Engineer: The target is a TraC-like protein from Pseudomonadota, possibly a single domain of it: MARKSLAERRSEKLGELERIKNDLARLESQAAERIGKLAIRAGLADLELSDELLSKEFAAVAAKFQPGAGGKGKPAAASARSSGES

The starting design is a 93-residue minibinder: SRAERARKLKKREAELSGRLSNLKQQAAAVRAALAEAEASEGESEEERRRRREELEAQLREITLAIFVTKFKMGIIIVKLRELEEEEAEEASS

Predicted structure:
């Protein structure tokens, strides 16, 4: 029994890669759809927000939910501060 | 018209899908560069740190662009489903 050639093994791996790529694309579409539903309910879909503004706002949201994010913001003494009400 | 709206949305989805694929390739290249930078022995500690910081900054920007692209794709996917539901409802009424 001859072993499979390098070309045959490569072809089998490429087929497996293609199937995995298709599965991942489907899962990403499902995840994106969930995000899109939230965006539409929030009224964001009718806004023509630039990629730059979206990036800025998403980064700000991520910072708010990081554990200790306020503690890591050393220069943000004014922003840390419910005490700023005084 | 509904057919024209669907055609524009499908075209936009394809454009965003291509952008997403390109950004993922860029992210993979930066991750590979990070792995090689950590394995390099011909550099001073300061040079290695500086290069790592540069690559990490690039990766952060690409990752954010990926999420923005998925956000826009998601909106389009939902709008396309809404158009399909409208079409099916009219056909059955």
């Amino acid at each position: 029994m001859a072993r499979k050639s390098l070309a045959e093994r490569r072809s089998e791996k490429l087929g497996e890669l293609e199937r995995i790529k298709n599965d991942l694309a489907r899962l990403e579409s499902q995840a994106a759809e969930r995000i899109g539903k939230l965006a539409i309910r929030a009224g964001l879909a009718d806004l023509e927000l630039s990629d730059e503004l979206l990036s800025k706002e998403f980064a700000a949201v991520a910072a708010k939910f990081q554990p200790g994010a306020g503690g890591k913001g050393k220069p943000a003494a004014a922003s840390a501060r419910s005490s700023g009400e005084s | 018209s509904r057919a024209e709206r669907a055609r524009k949305l499908k075209k936009r989805e394809a454009e965003l899908s291509g952008r997403l694929s390109n950004l993922k390739q860029q992210a993979a290249a930066v991750r590979a560069a990070l792995a090689e930078a950590e394995a390099s022995e011909g550099e001073s500690e300061e040079e290695r740190r500086r290069r790592r910081e540069e690559l990490e900054a690039q990766l952060r920007e690409i990752t954010l662009a990926i999420f923005v692209t998925k956000f826009k794709m998601g909106i389009i996917i939902v709008k396309l489903r809404e158009l399909e539901e409208e079409e099916a409802e009219e056909a059955s009424s």

Where do they meet?

Analyst: On a mostly helical stretch of the target, where hydrophobic residues such as Ile35, Leu54 and Phe58 lie alongside the acidic Glu28, Glu33 and Asp51. The binder's second helix makes most of the contacts, and its first adds salt bridges. All structures and binding effects here are model predictions, not experimental findings.

Engineer: Each trial swaps binder residues in the best design so far. Is Phe71→Ile harmful or helpful?

Analyst: Very harmful, the prediction says. Phe71, in the second helix, nestles among target Ile35, Ala39, Leu44, Leu54 and Phe58. The variant has no reliable bound structure, perhaps because isoleucine cannot reproduce the ring's fit.

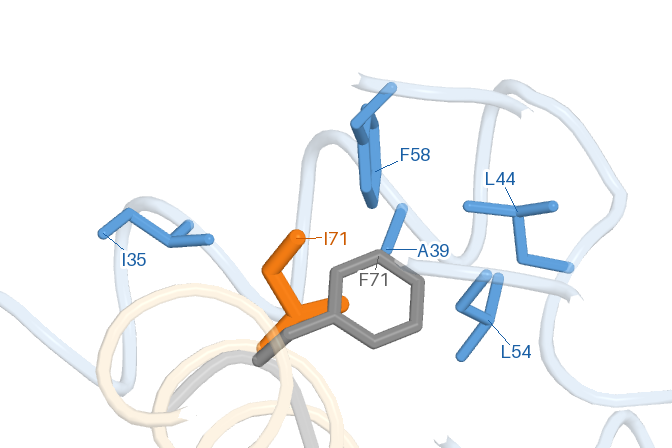
Phe71→Ile, with the old side chain gray, the new one orange, and target Ile35, Ala39, Leu44, Leu54 and Phe58 blue. In every panel, a dashed line is a polar contact in that particular model; the description keeps to bonds found in a majority of the models.

Engineer: What is the net effect of Lys72→Leu, Ile77→Tyr and Lys79→Met?

Analyst: A large predicted loss in binding. Leucine cannot keep Lys72's salt bridge to target Asp51, and tyrosine adds bulk where Ile77 meets target Ser29 and Glu33. Lys79 only grazes the target. The variant's placement is uncertain, and no one swap can be blamed.

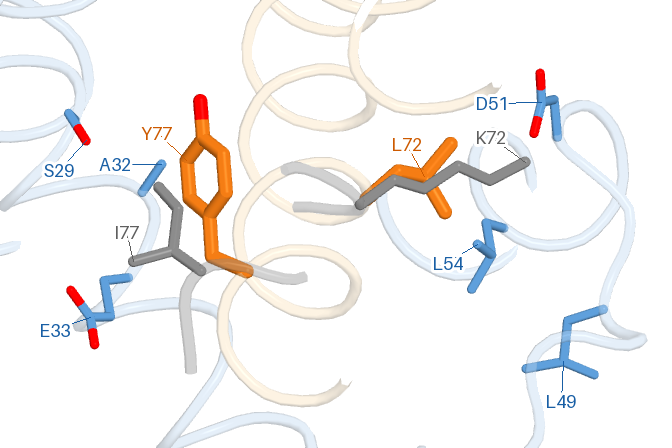
Lys72→Leu and Ile77→Tyr, with target Ser29, Glu33, Asp51 and Leu54.

Engineer: Do Leu20→Met, Leu64→Ala and Gly74→Leu make a better or a worse binder?

Analyst: A far worse one, as modelled, with no dependable pose. Leu20 only brushes target Glu28, while Leu64 rests on target Ser55. Gly74 lies close to target Ala32, Glu33 and Gly36, so leucine may crowd them, though the effects cannot be separated.

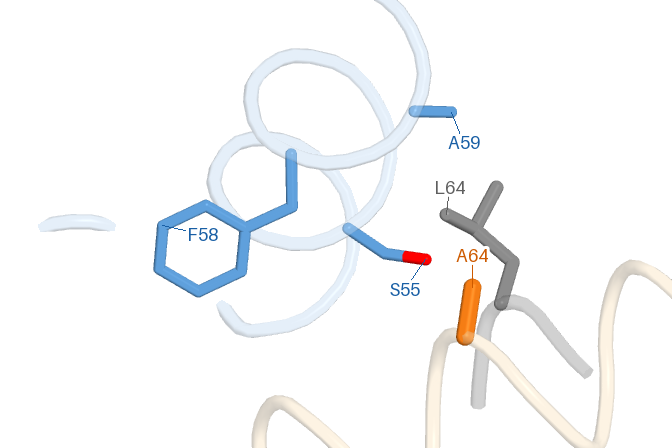
Leu64→Ala, with target Ser55, Phe58 and Ala59.

Engineer: Which way does affinity move with Lys70→Met?

Analyst: Upward, by prediction. This second-helix position trades a salt bridge with target Glu28 for packing against target Ala31, Ala32 and Ile35. Covering that nonpolar patch with a flexible side chain seems worth more than the charge pair. Met70 is carried forward.

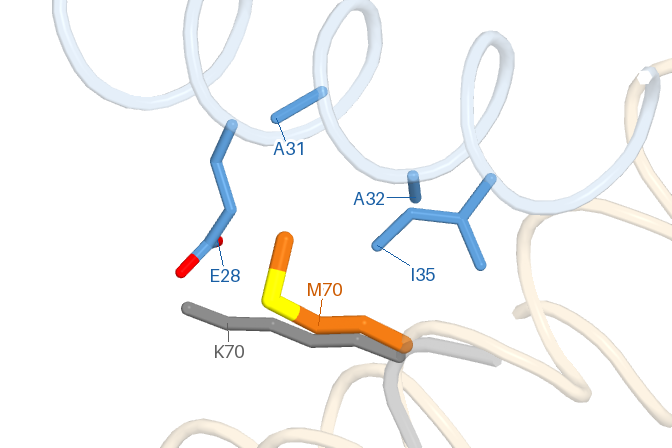
Lys70→Met, with target Glu28, Ala31, Ala32 and Ile35.

Engineer: What happens to binding with Ile75→Phe, Ile77→Val and Arg81→Trp?

Analyst: It is expected to deteriorate sharply. The swaps enlarge the residue against target Ala39 and Ala45, shorten the one against target Ser29 and Glu33, and remove a salt bridge to that glutamate. No trustworthy complex emerges to show which matters.

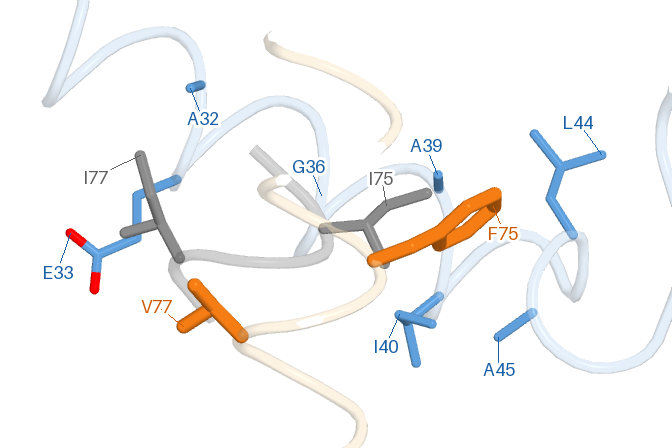
Ile75→Phe and Ile77→Val, with target Glu33, Ala39, Ile40 and Ala45.

Engineer: Does Ala65→Asp hurt or help?

Analyst: Neither, in the prediction. Neither residue holds a steady contact with the target. Binder Arg19 loses its salt bridge to target Asp51 without evident net cost. Ala65 stays.

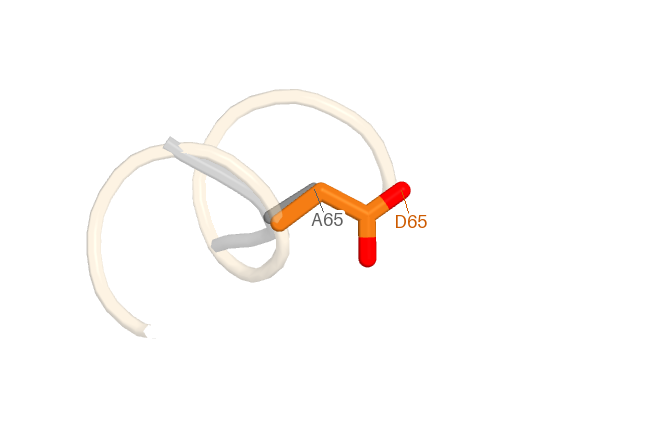
Ala65→Asp, with no target residue near enough to draw.

Engineer: What is the net effect of Ile75→Phe alone?

Analyst: A large loss in computed binding. Isoleucine sits against target Ala39 and Ala45, whereas phenylalanine meets target Ile40 and Ala45. Both are hydrophobic, so the ring's shape is the likely problem. This swap could suffice to explain the earlier loss that included it.

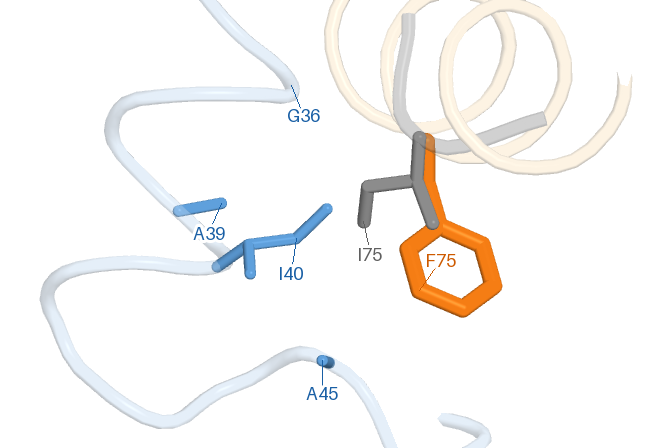
Ile75→Phe, with target Gly36, Ala39, Ile40 and Ala45.

Engineer: Is the binder better or worse with Leu64→Asp?

Analyst: Worse, as predicted here. In the best design so far, Leu64 lies against target Phe58 and Ala59, while aspartate merely skims target Ser55. A short, charged side chain presumably covers that nonpolar surface poorly.

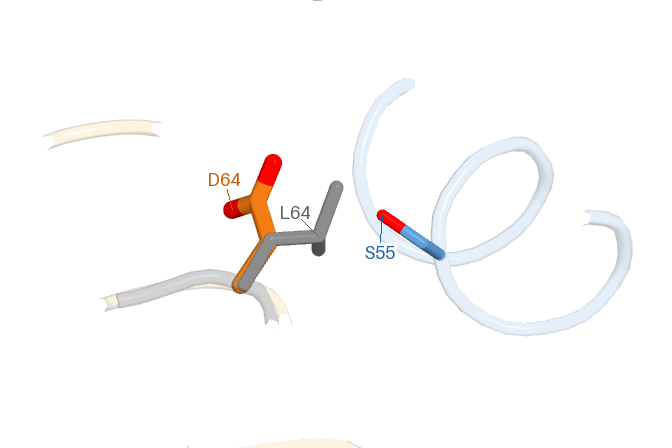
Leu64→Asp, with target Ser55 and the old binder laid onto the new pose.

Engineer: Where does affinity go with Val68→Ala, Met73→Arg and Arg81→Lys?

Analyst: Steeply downward, in the model. Ala68 still meets target Leu54 and Phe58 but no longer Asp51 and Ser55. Arg73 gains a hydrogen bond to target Ser29, binder Lys72 gains one to the backbone of target Leu49, and Lys81 keeps the bridge to target Glu33. Lost packing may outweigh the new bonds, but no swap is isolated.

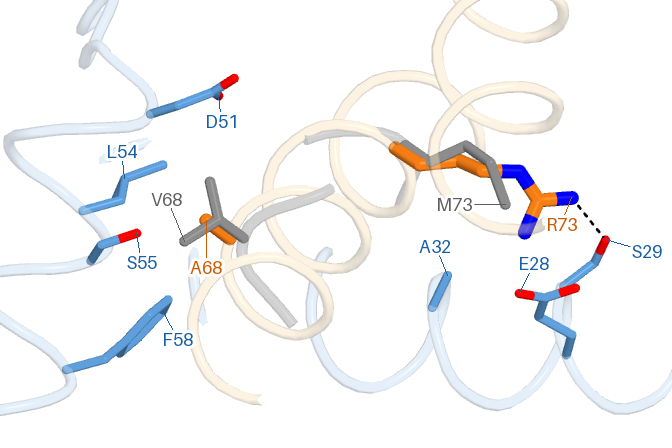
Val68→Ala and Met73→Arg, with target Ser29, Asp51, Leu54, Ser55 and Phe58.

Engineer: How does binding fare with Lys24→Met, Phe67→Leu and Val78→Lys?

Analyst: It is predicted to weaken greatly, and the pose is unresolved. The first helix gives up its salt bridge to target Glu28, position 67 loses its ring beside target Ile35 and Phe58, and a positive charge replaces the valine against target Lys37 and Ile40. Any of these could contribute.

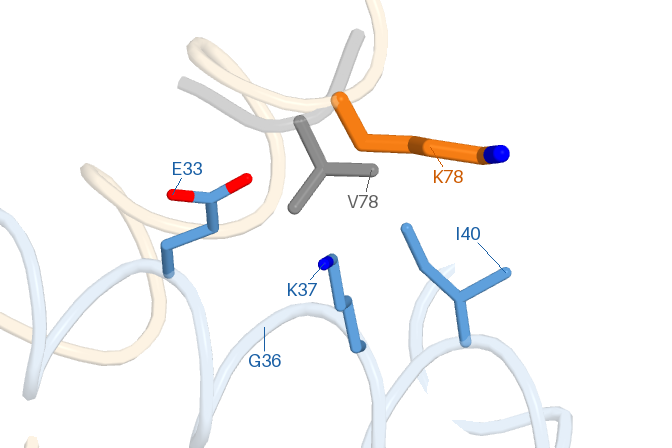
Val78→Lys, with target Glu33, Gly36, Lys37 and Ile40.

Engineer: Are Lys72→Trp, Met73→Leu and Lys79→Tyr harmful or helpful?

Analyst: Helpful, according to the prediction. Trp72 replaces the salt bridge to target Asp51 with a hydrogen bond and reaches target Leu49 as well as Leu54. Leu73 settles on target Ala32, which methionine hardly touches. Tyr79 meets target Ile40, where Lys79 has no steady partner, and binder Ile75 joins it. Broader nonpolar coverage plausibly explains the joint gain, and all three swaps are kept.

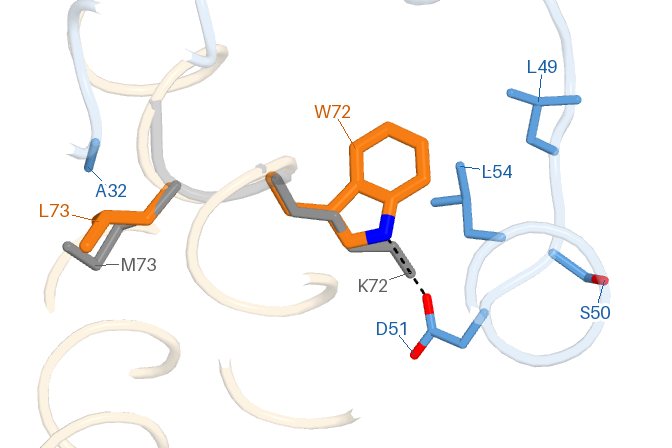
Lys72→Trp and Met73→Leu, with target Ala32, Leu49, Asp51 and Leu54.

Engineer: What is the net result of Lys24→Val, Leu64→Lys and Ile77→Glu?

Analyst: A heavy loss in modelled binding, with no credible pose. Valine cannot bridge to target Glu28, lysine brings charge to the contact with target Phe58 and Ala59, and glutamate may repel target Glu33. Their separate costs are unknown.

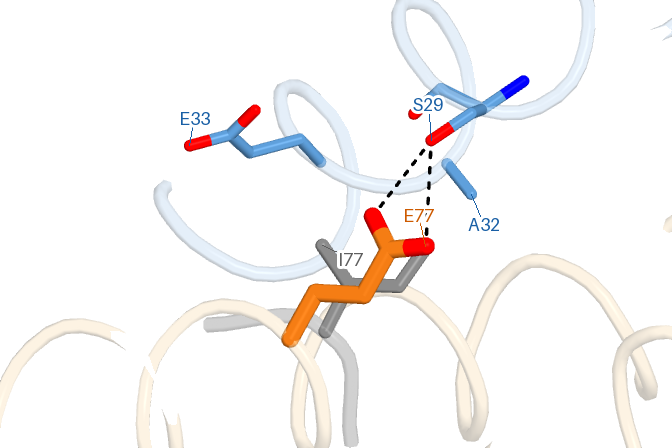
Ile77→Glu, with target Ser29, Ala32 and Glu33.

Engineer: Do Leu20→Ile, Leu73→Tyr and Arg81→Tyr give a better or a worse binder?

Analyst: A worse one, by prediction. Position 20 loses its packing against target Glu28, and Tyr81 touches target Glu33 without a salt bridge. Tyr73 still meets target Ala32. Binder Met70 comes away from target Ala31 and Ile35, and binder Val78's added contacts with target Glu33 and Gly36 apparently do not compensate.

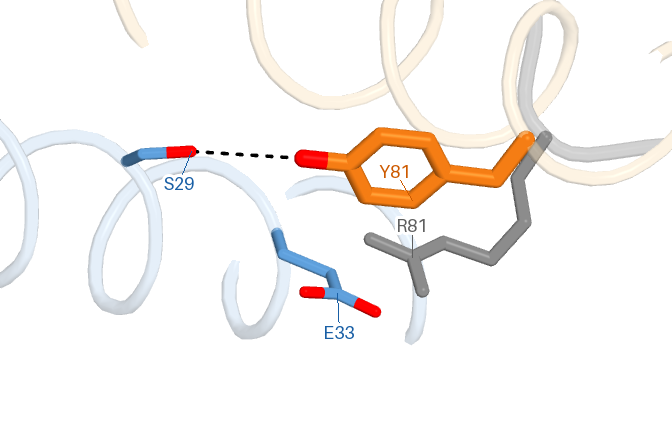
Arg81→Tyr, with target Ser29 and Glu33.

Engineer: In which direction do Leu64→Ile, Val68→Thr and Met70→Tyr take affinity?

Analyst: Far downward, as computed. Ile64 exchanges target Phe58 for Ser55. Thr68 hydrogen-bonds to that serine and Tyr70 to target Glu28, but position 70 loses target Ala31, and binder Phe71 loses target Ile35. Again, new hydrogen bonds seem not to repay disturbed packing.

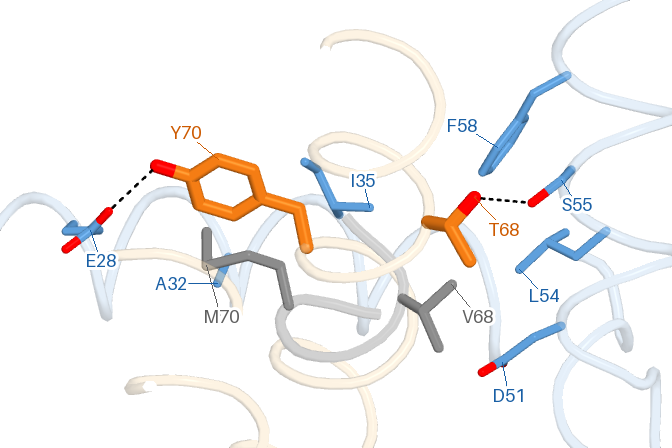
Val68→Thr and Met70→Tyr, with target Glu28, Ile35, Ser55 and Phe58.

Engineer: What happens to binding with Ser1→Gly?

Analyst: It is expected to stay level. This loop residue at the binder's tip has no stable target contact in either form. Ser1 remains.

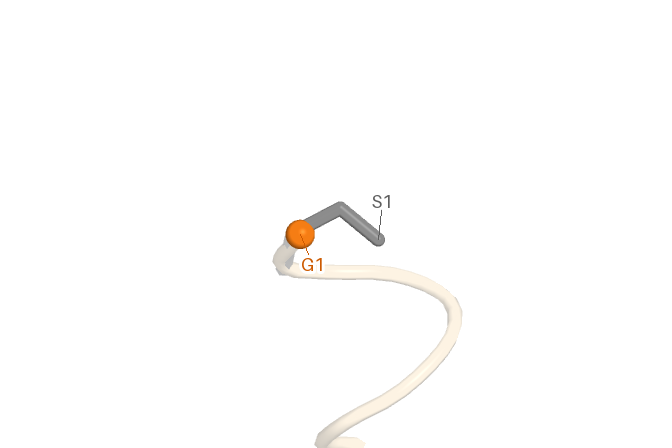
Ser1→Gly, with no target residue close enough to show.

Engineer: Do Arg19→Asn, Phe71→Trp and Gly74→Leu help or harm?

Analyst: They harm predicted binding badly, and the binder cannot be placed reliably. Asparagine cannot form Arg19's salt bridge to target Asp51. Tryptophan may overfill Phe71's hydrophobic site, and leucine may lack room near target Gly36, but crowding is only an inference.

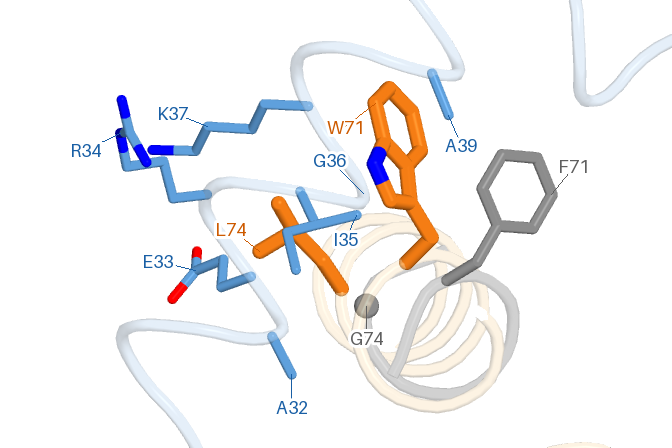
Phe71→Trp and Gly74→Leu laid onto the earlier design's pose, with target Ala32, Glu33, Ile35, Gly36 and Ala39.

Engineer: What is the net effect of Ser17→Gln, Ser44→Gly and Phe67→Ala?

Analyst: A net gain in predicted binding. Gln17, in the first helix, just brushes target Ser29, loop position 44 still has no steady target contact, and Ala67 meets target Phe58 as phenylalanine does. Binder Met70 adds target Glu28, and binder Val78 adds target Gly36. The helix may seat better, but the contacts do not clearly explain the gain. All three swaps are carried forward.

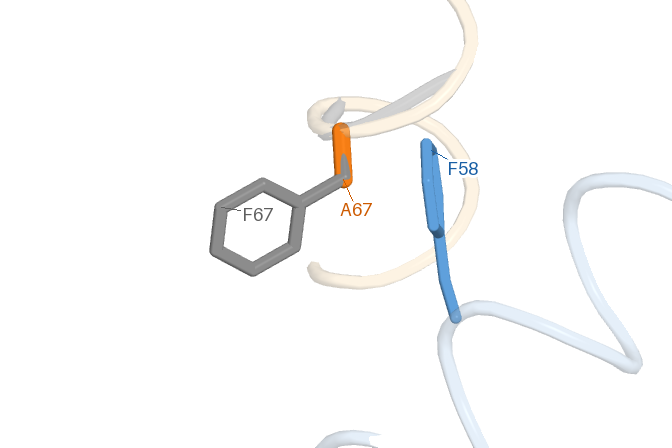
Phe67→Ala, with target Phe58.

Engineer: Is the binder better or worse with Lys24→Glu, Leu64→Ser and Val78→Phe?

Analyst: Worse, in the model. Glu24 puts a like charge beside target Glu28 in place of a salt bridge. Ser64 hydrogen-bonds to target Ser55 but gives up target Phe58 and Ala59. Phe78 retains target Lys37 and Ile40, while contact with target Gly36 passes to binder Ile75. Repulsion and lost packing are both plausible causes.

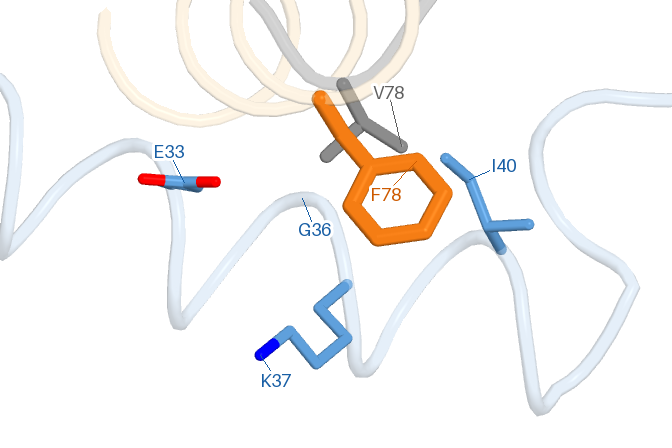
Val78→Phe, with target Glu33, Gly36, Lys37 and Ile40.

Engineer: Which way does affinity move with Leu73→Phe?

Analyst: Predicted affinity stays about where it is. Both side chains rest on target Ala32, and the ring finds no further partner. Leu73 stays.

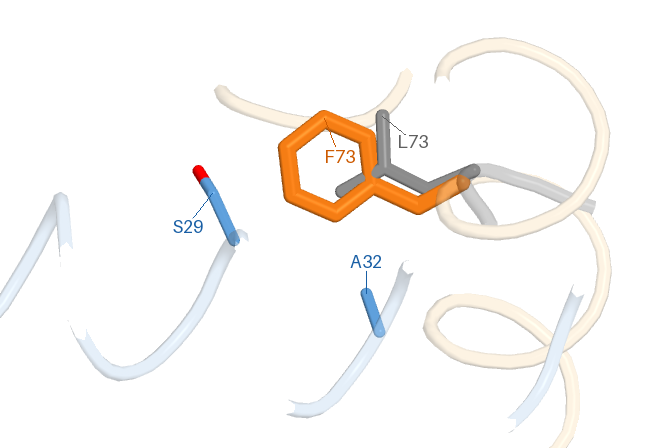
Leu73→Phe, with target Ser29 and Ala32.

Engineer: Which design is best overall?

Analyst: The one carrying Ser17→Gln, Ser44→Gly, Phe67→Ala, Lys70→Met, Lys72→Trp, Met73→Leu and Lys79→Tyr. Its interface is confidently modelled, and it is predicted to bind far better than the start: SRAERARKLKKREAELQGRLSNLKQQAAAVRAALAEAEASEGEGEEERRRRREELEAQLREITLAIAVTMFWLGIIIVYLRELEEEEAEEASS

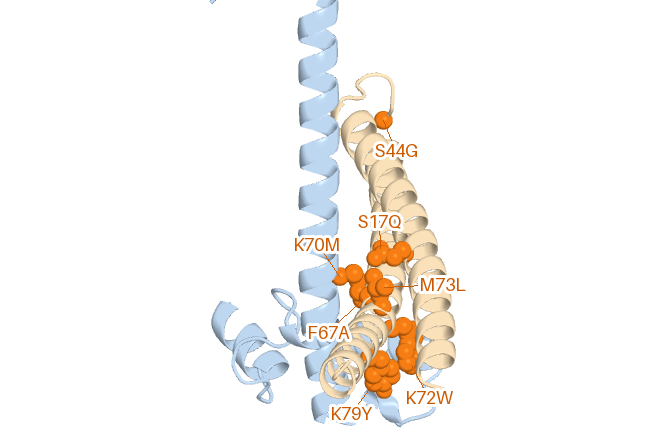
The whole final complex, with the target pale blue, the binder pale orange, and side chains that differ from the start as orange spheres.

Engineer: What does this target want from a binder?

Analyst: The predictions favor a second helix with closely fitted hydrophobic side chains. Single swaps give the clearest support to Leu64 against target Phe58 and Ala59, Met70 over target Ala31, Ala32 and Ile35, Phe71 among target Ala39, Leu44, Leu54 and Phe58, and Ile75 by target Ala39 and Ala45.

Grouped swaps suggest, less certainly, small residues at binder positions 67 and 74, valines at 68 and 78, isoleucine at 77, and aromatics at 72 and 79. Position 73 accepts leucine or phenylalanine. The favored design also keeps Lys24 and Arg81 opposite target Glu28 and Glu33.

The predictions argue against aspartate at binder position 64, isoleucine at 71 and phenylalanine at 75. More tentatively, they discourage placing like charges together, adding bulk at 74, and trading nonpolar packing for hydrogen bonds.